# Fitting a nanobody to a Fusobacterium SMI1/KNR4 family protein

How do you cover a protein surface where greasy side chains sit right beside charged ones? That is the problem posed by this SMI1/KNR4 family protein from Fusobacterium. Its strands present isoleucine, valine and aromatic residues among acidic groups, with lysines in nearby loops, so a binder has to bury the nonpolar parts without stranding a charge.

Target: MVEGKKIIEIKKEIQSILKKKNELFILNNITVDIVTDTLLNYFIVFEKENYFAEIIVGKDEYAPYKFVYFDMIGGNDKIPEILYIWFDNEETTIQDIIENINKALDYFITY

Starting nanobody: DVQLVESGGGLVQPGGSLRLSCAASESIFGLGLMAWYRQGPGEQRELVAVIMKKDKTFYADSVKGRFTISRDNAKNMVYLLMSNLRPEDTAVYYCNRNEDGPWGQGTQVTVSS

All structures and outcomes here come from a computer model's assessment of the interface, and none is measured. Numbering runs sequentially along each chain, without an antibody numbering scheme. Mutations are always in the binder, and each trial is compared with the incumbent, the best design so far.

## Trial 1: F29M

Binder F29, in CDR1, only grazes target Y62 and P64. With methionine there, predicted binding is essentially unchanged. The new side chain finds no steady partner, and the ring probably contributes little in this pose. F29 stays.

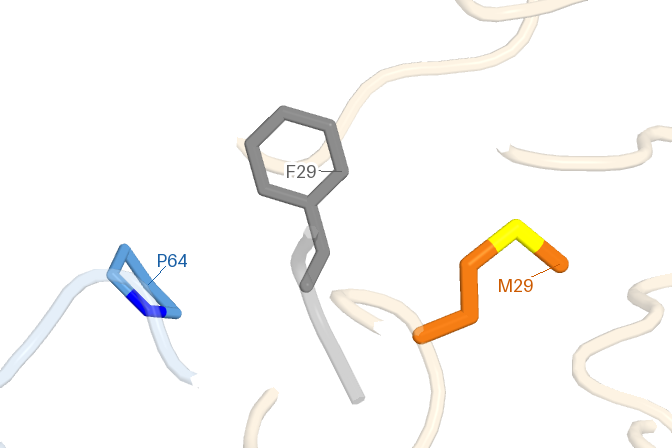
F29M near target P64, with the old side chain gray, the new one orange and target residues blue, as in all close-ups. Each close-up shows one of several predicted models, with close polar atoms joined by dashes; the discussion ignores those that don't recur across predictions.

## Trial 2: L33F/K54W/Y59M

In CDR1, L33 lies against target D71, I82 and I85 and makes a backbone hydrogen bond to Y69. In CDR2, K54 forms a salt bridge with target D33 and rests on V35, F43 and V45, while Y59 skims target K78 and P80.

Computed binding goes down sharply, and the model cannot place the binder reliably. Two bulky rings may overcrowd the interface, but no single mutation can be blamed.

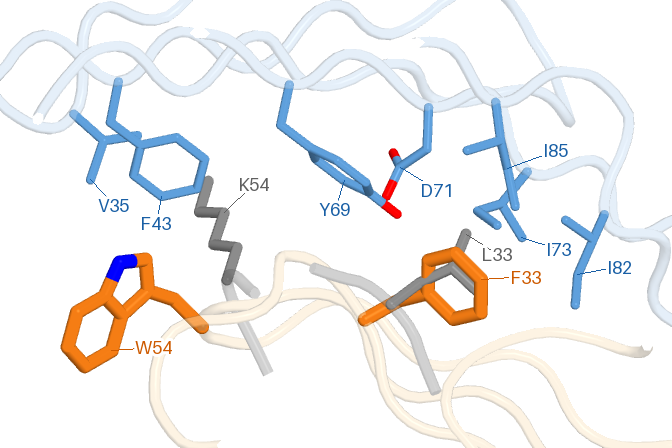
L33F/K54W with target V35, F43, Y69, D71, I82 and I85.

## Trial 3: K54Q

Glutamine alone now replaces the lysine that pairs with target D33 and lies across V35, F43 and V45. Predicted binding holds about level, so the incumbent stands. Q54 still touches target F43 and V45 but has no salt bridge, suggesting that the charge is dispensable.

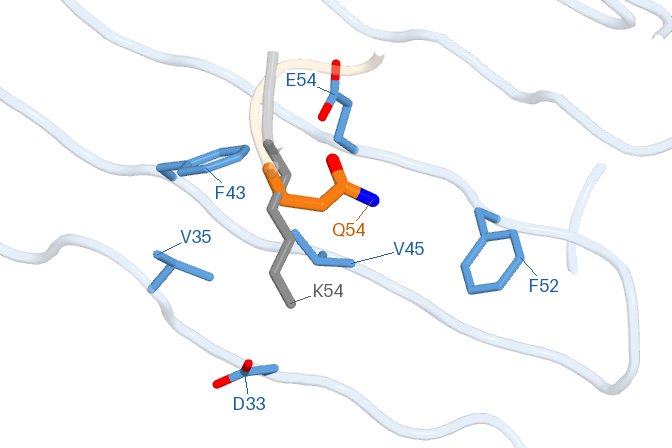
K54Q with target D33, V35, F43 and V45.

## Trial 4: V50G

V50, in CDR2, contacts target I82. Removing its side chain is expected to reduce affinity greatly, and no dependable binding pose emerges. Glycine probably leaves a hollow beside that isoleucine and may also loosen the binder's own strand.

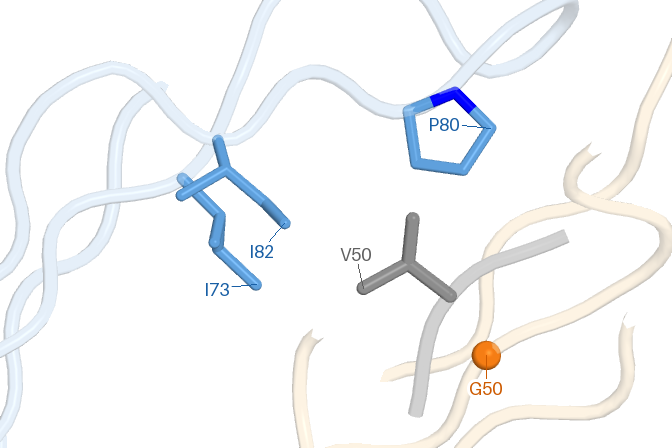
V50G with target I73, P80 and I82.

## Trial 5: L33I

This swaps the leucine over target D71, I82 and I85 for its isomer. Computed binding hardly moves, and leucine is retained. I33 touches target D71, I73 and I82, and its backbone hydrogen bond shifts from Y69 to D71. The patch seems to accept either shape at this size.

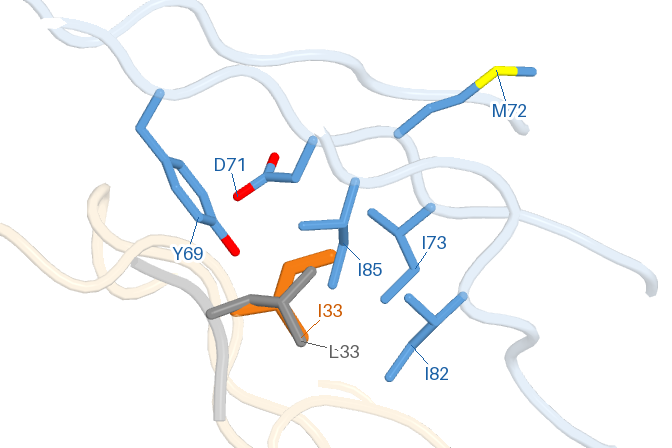
L33I with target Y69, D71, I73, I82 and I85.

## Trial 6: L33W/K53M

L33 changes along with CDR2 residue K53, which leans on target F43 and I56 and has a backbone hydrogen bond to E54. The modelled interface deteriorates badly, leaving no trustworthy pose. As in trial 2, a large ring at binder position 33 is a plausible culprit, though neither trial isolates it.

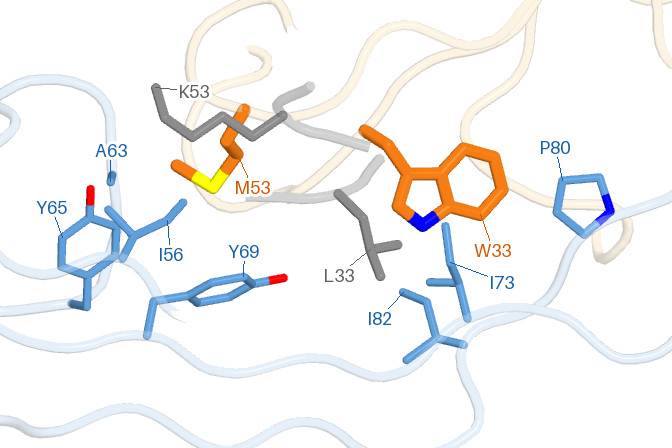
L33W/K53M with target I56, Y69, I73 and I82.

## Trial 7: F58I

F58, in CDR2, covers target F52, I73, G75 and P80. Predicted binding is improved, and F58I enters the incumbent.

The isoleucine sits on target I73, G74 and P80. Glycines leave the target backbone exposed, and a compact branched side chain may fit against it better than a ring. Elsewhere, binder M52 gains contact with target A53, and binder K54 loses its salt bridge.

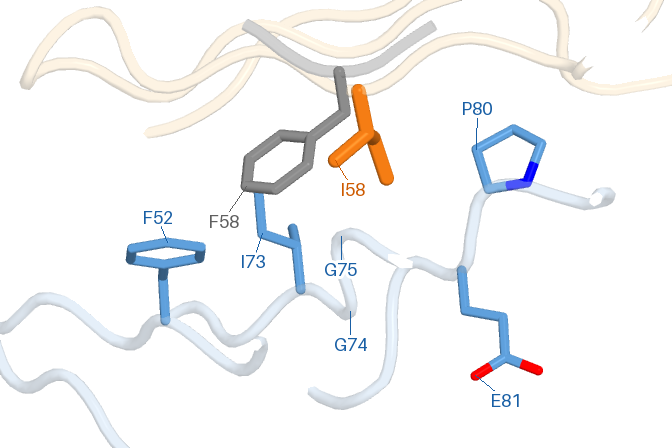
F58I with target F52, I73, G74, G75 and P80.

## Trial 8: K54L

Binder K54 now rests on target V35, F43 and V45, with a backbone hydrogen bond to E54. Computed binding goes up with leucine, which is carried forward.

L54 keeps the hydrogen bond and touches target F43, V45, E54 and I56, while binder K53 gains a salt bridge to target D60. This largely nonpolar patch probably suits a hydrocarbon better than the polar tips of lysine or glutamine.

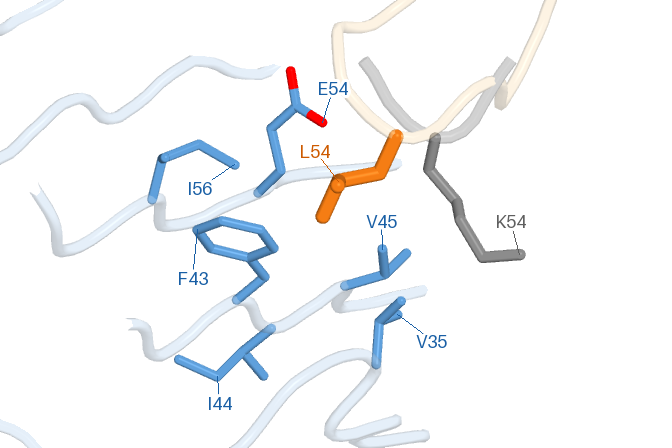
K54L with target V35, F43, V45, E54 and I56.

## Trial 9: L31V/L33P

In CDR1, L31 touches target A63 and P64, and L33 has its backbone hydrogen bond to target Y69. The pair of mutations is expected to reduce affinity severely.

V31 keeps the same partners. P33 contacts target I73, I82 and I85 but loses the hydrogen bond. Proline has no backbone NH to donate, making it the likelier cause, although valine may contribute.

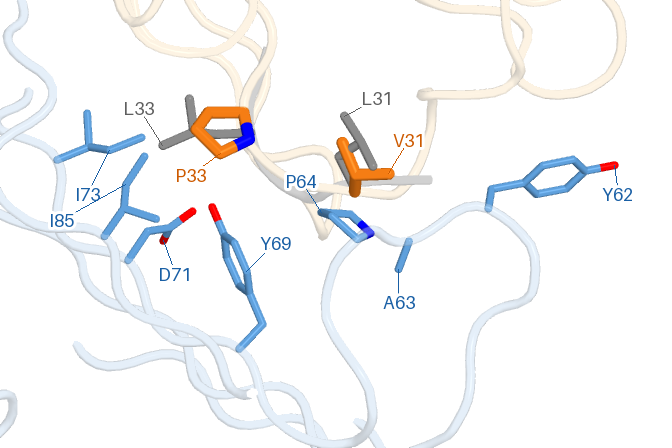
L31V/L33P with target A63, P64, Y69, D71, I73 and I85.

## Trial 10: K56F/Y59F

K56, in CDR2, lies along target V45 and F52, while Y59 just brushes target P80. Predicted binding is reduced.

F56 keeps only the contact with target V45, and F59 remains peripheral. A flexible lysine may follow this surface better than a rigid ring, but the lost tyrosine hydroxyl could also matter.

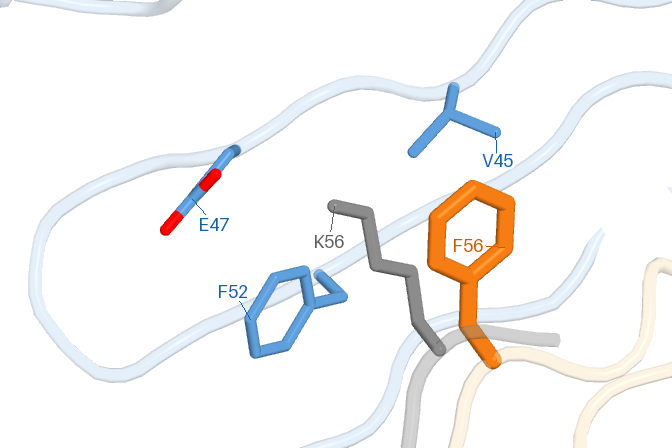
K56F with target V45, E47 and F52.

## Trial 11: V50E

Binder V50 by now touches both I73 and I82 on the target. With glutamate, computed binding falls steeply and the binder's placement becomes uncertain. Burying a carboxylate against isoleucines is likely costly. Together with V50G, this points to a need for nonpolar filling.

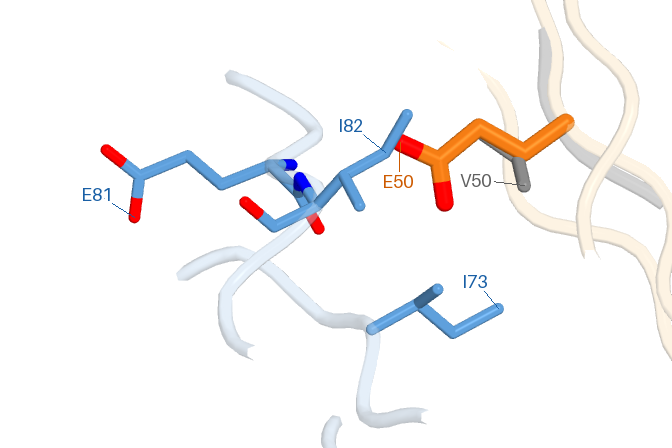
V50E laid onto the earlier design's pose, with target I73, E81 and I82.

## Trial 12: I58V/Y59N/R97Q

I58 contacts target I73, G74 and P80, Y59 is at the edge of target P80, and R97 in CDR3 touches target F87. The modelled interface improves, and all three mutations pass into the incumbent.

V58 meets target F52, I73 and P80, while N59 and Q97 make only glancing contacts. Removing the arginine might ease repulsion from target K66, which it approached in trial 7, but the contacts do not single out a cause.

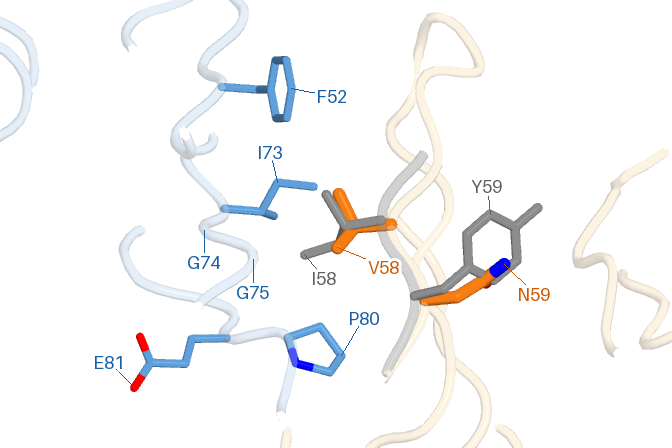
I58V/Y59N with target F52, I73, G74 and P80.

## Trial 13: L33P

Proline now comes alone, replacing the leucine that covers target D71, I82 and I85 and bonds through its backbone to Y69. Computed binding goes down.

P33 touches target Y69, D71 and I82 without the hydrogen bond, and framework residue L47 loses target E81 and I82. Since isoleucine kept a backbone bond and was tolerated, that bond probably matters.

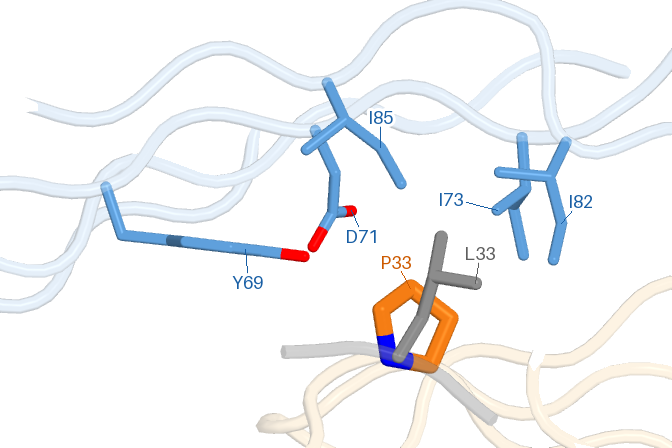
L33P with target Y69, D71, I82 and I85.

## Trial 14: G32E

G32, in CDR1, makes only faint contact with target Y69. Predicted binding is greatly reduced by glutamate.

E32 does form a salt bridge with target K66 and lies against Y69, but binder V50 loses target I82 and binder A60 loses target P80. The loop may need glycine's small size or backbone freedom for the rest of the binder to seat.

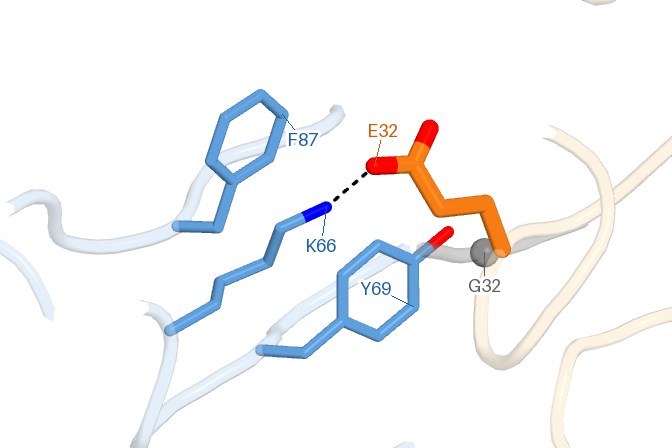
G32E with target K66, Y69 and F87.

## Trial 15: K53T/V58I

K53 touches target I56 and Y69 and makes a backbone hydrogen bond to E54. V58 sits on target F52, I73 and P80. The combination is expected to enhance affinity and becomes the incumbent.

T53 adds a side-chain hydrogen bond to target E54, and I58 extends over target G74 and G75. CDR1 also settles differently: binder F29 meets target F43 and I56, and binder G30 makes a backbone hydrogen bond to target K66. Either mutation, or both, could account for the gain.

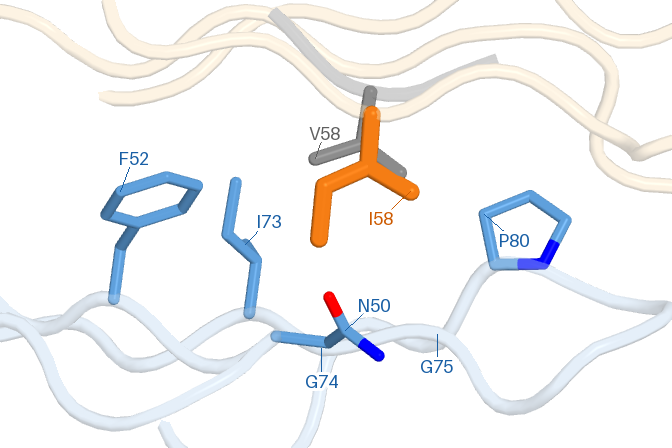
V58I with target F52, I73, G74, G75 and P80.

## Trial 16: G32S/M52F

G32 sits lightly beside target Y69, while M52 in CDR2 reaches across target F52, A53, E54 and I73. The modelled interface deteriorates drastically, with no convincing pose. Serine may disturb the loop, or the ring may not fit where flexible methionine does. The effects cannot be separated.

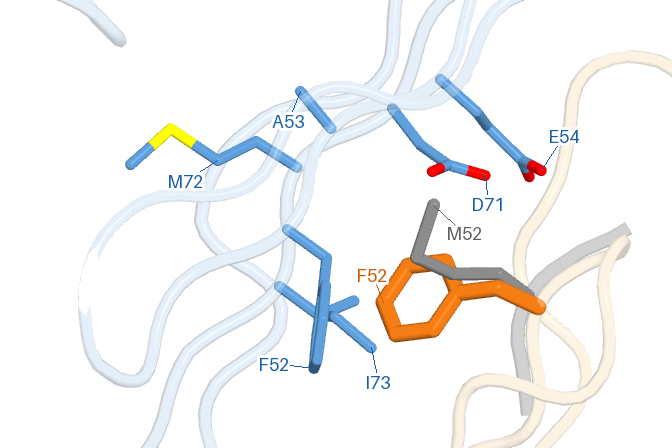
M52F laid onto the earlier design's pose, with target F52, A53, E54 and I73.

## Trial 17: L33K/V50I

L33 and V50 share target I82, with leucine also reaching D71 and I85, and valine reaching I73. Computed binding drops heavily, and the model settles on no reliable complex. A lysine among isoleucines seems the greater liability, even with target D71 nearby, but the added bulk of V50I is untested alone.

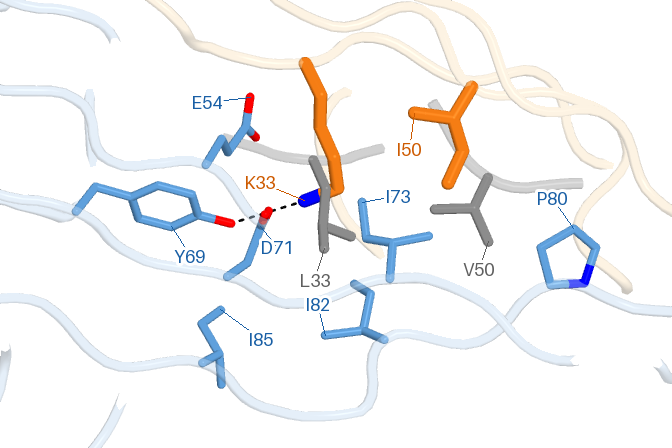
L33K/V50I with target D71, I73, I82 and I85.

## Trial 18: S27T/G32R

In CDR1, S27 touches target Y62 and G32 grazes target Y69. Predicted binding is much reduced.

T27 keeps only a weak touch. R32 forms a salt bridge with target D60 and rests on Y69, yet the contacts that binder F29 and G30 gained in trial 15 disappear. As with G32E, a new ion pair apparently cannot make up for disturbed neighbors, though S27T may share the blame.

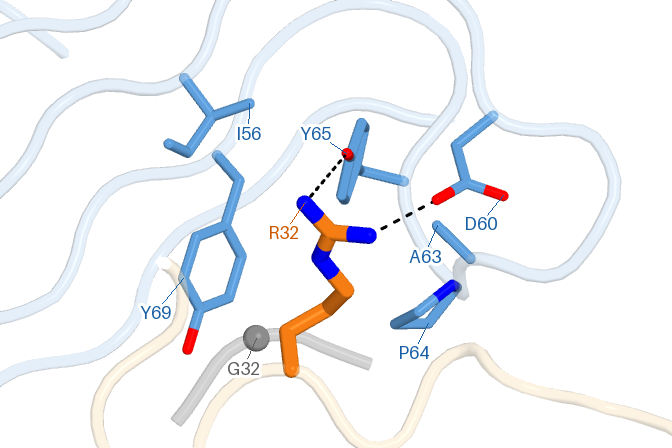
G32R with target I56, D60 and Y69.

## Trial 19: F29Y

Binder F29 now lies against target F43 and I56. Adding a hydroxyl is expected to reduce affinity.

Y29 leaves that patch and merely skims target Y62, and binder G30 loses its hydrogen bond to target K66. The hydroxyl may be hard to bury there. F29M was neutral in trial 1, but the ring was not yet engaged then.

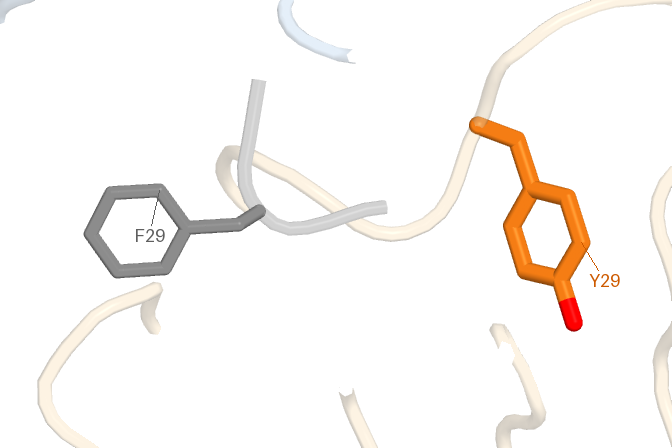
F29Y, with the old binder laid onto the new pose and no target residue close enough to be drawn.

## What this target wants

The best design overall is the one from trial 15, carrying K53T/K54L/F58I/Y59N/R97Q relative to the start. Its predicted binding is far better than the starting nanobody's, and the model is confident in its interface.

Final nanobody: DVQLVESGGGLVQPGGSLRLSCAASESIFGLGLMAWYRQGPGEQRELVAVIMTLDKTINADSVKGRFTISRDNAKNMVYLLMSNLRPEDTAVYYCNQNEDGPWGQGTQVTVSS

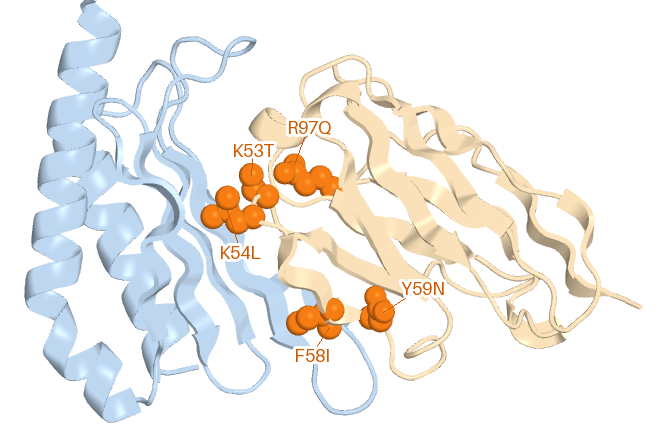
The final complex, with the target pale blue, the binder pale orange and side chains that differ from the start as orange spheres.

The predictions favor moderately sized nonpolar side chains over the target's strands, mostly supplied by CDR2. Around target I73, I82 and I85, that means valine at binder position 50 and leucine or isoleucine at 33, with its backbone hydrogen bond intact. Binder position 58 suits a branched aliphatic residue over target I73, G74 and P80, and position 54 suits leucine over target F43, V45 and I56. Binder F29 joins that second patch, while binder M52 and K56 cover target F52, and framework L47 adds contact around target P80 and I82.

The favored polar contacts are mostly backbone hydrogen bonds, to target E54, K66, Y69 and K78. Threonine at binder position 53 adds a side-chain bond to target E54, though its benefit is not isolated.

The predictions argue against replacing binder G32, putting glycine or glutamate at 50, using proline at 33, or adding a hydroxyl to the engaged F29. Larger rings at binder positions 33, 52, 54 and 56, and lysine at 33, also look unpromising, although they appear only in combinations. In these models, a close nonpolar fit and intact backbone bonds count for more than added salt bridges.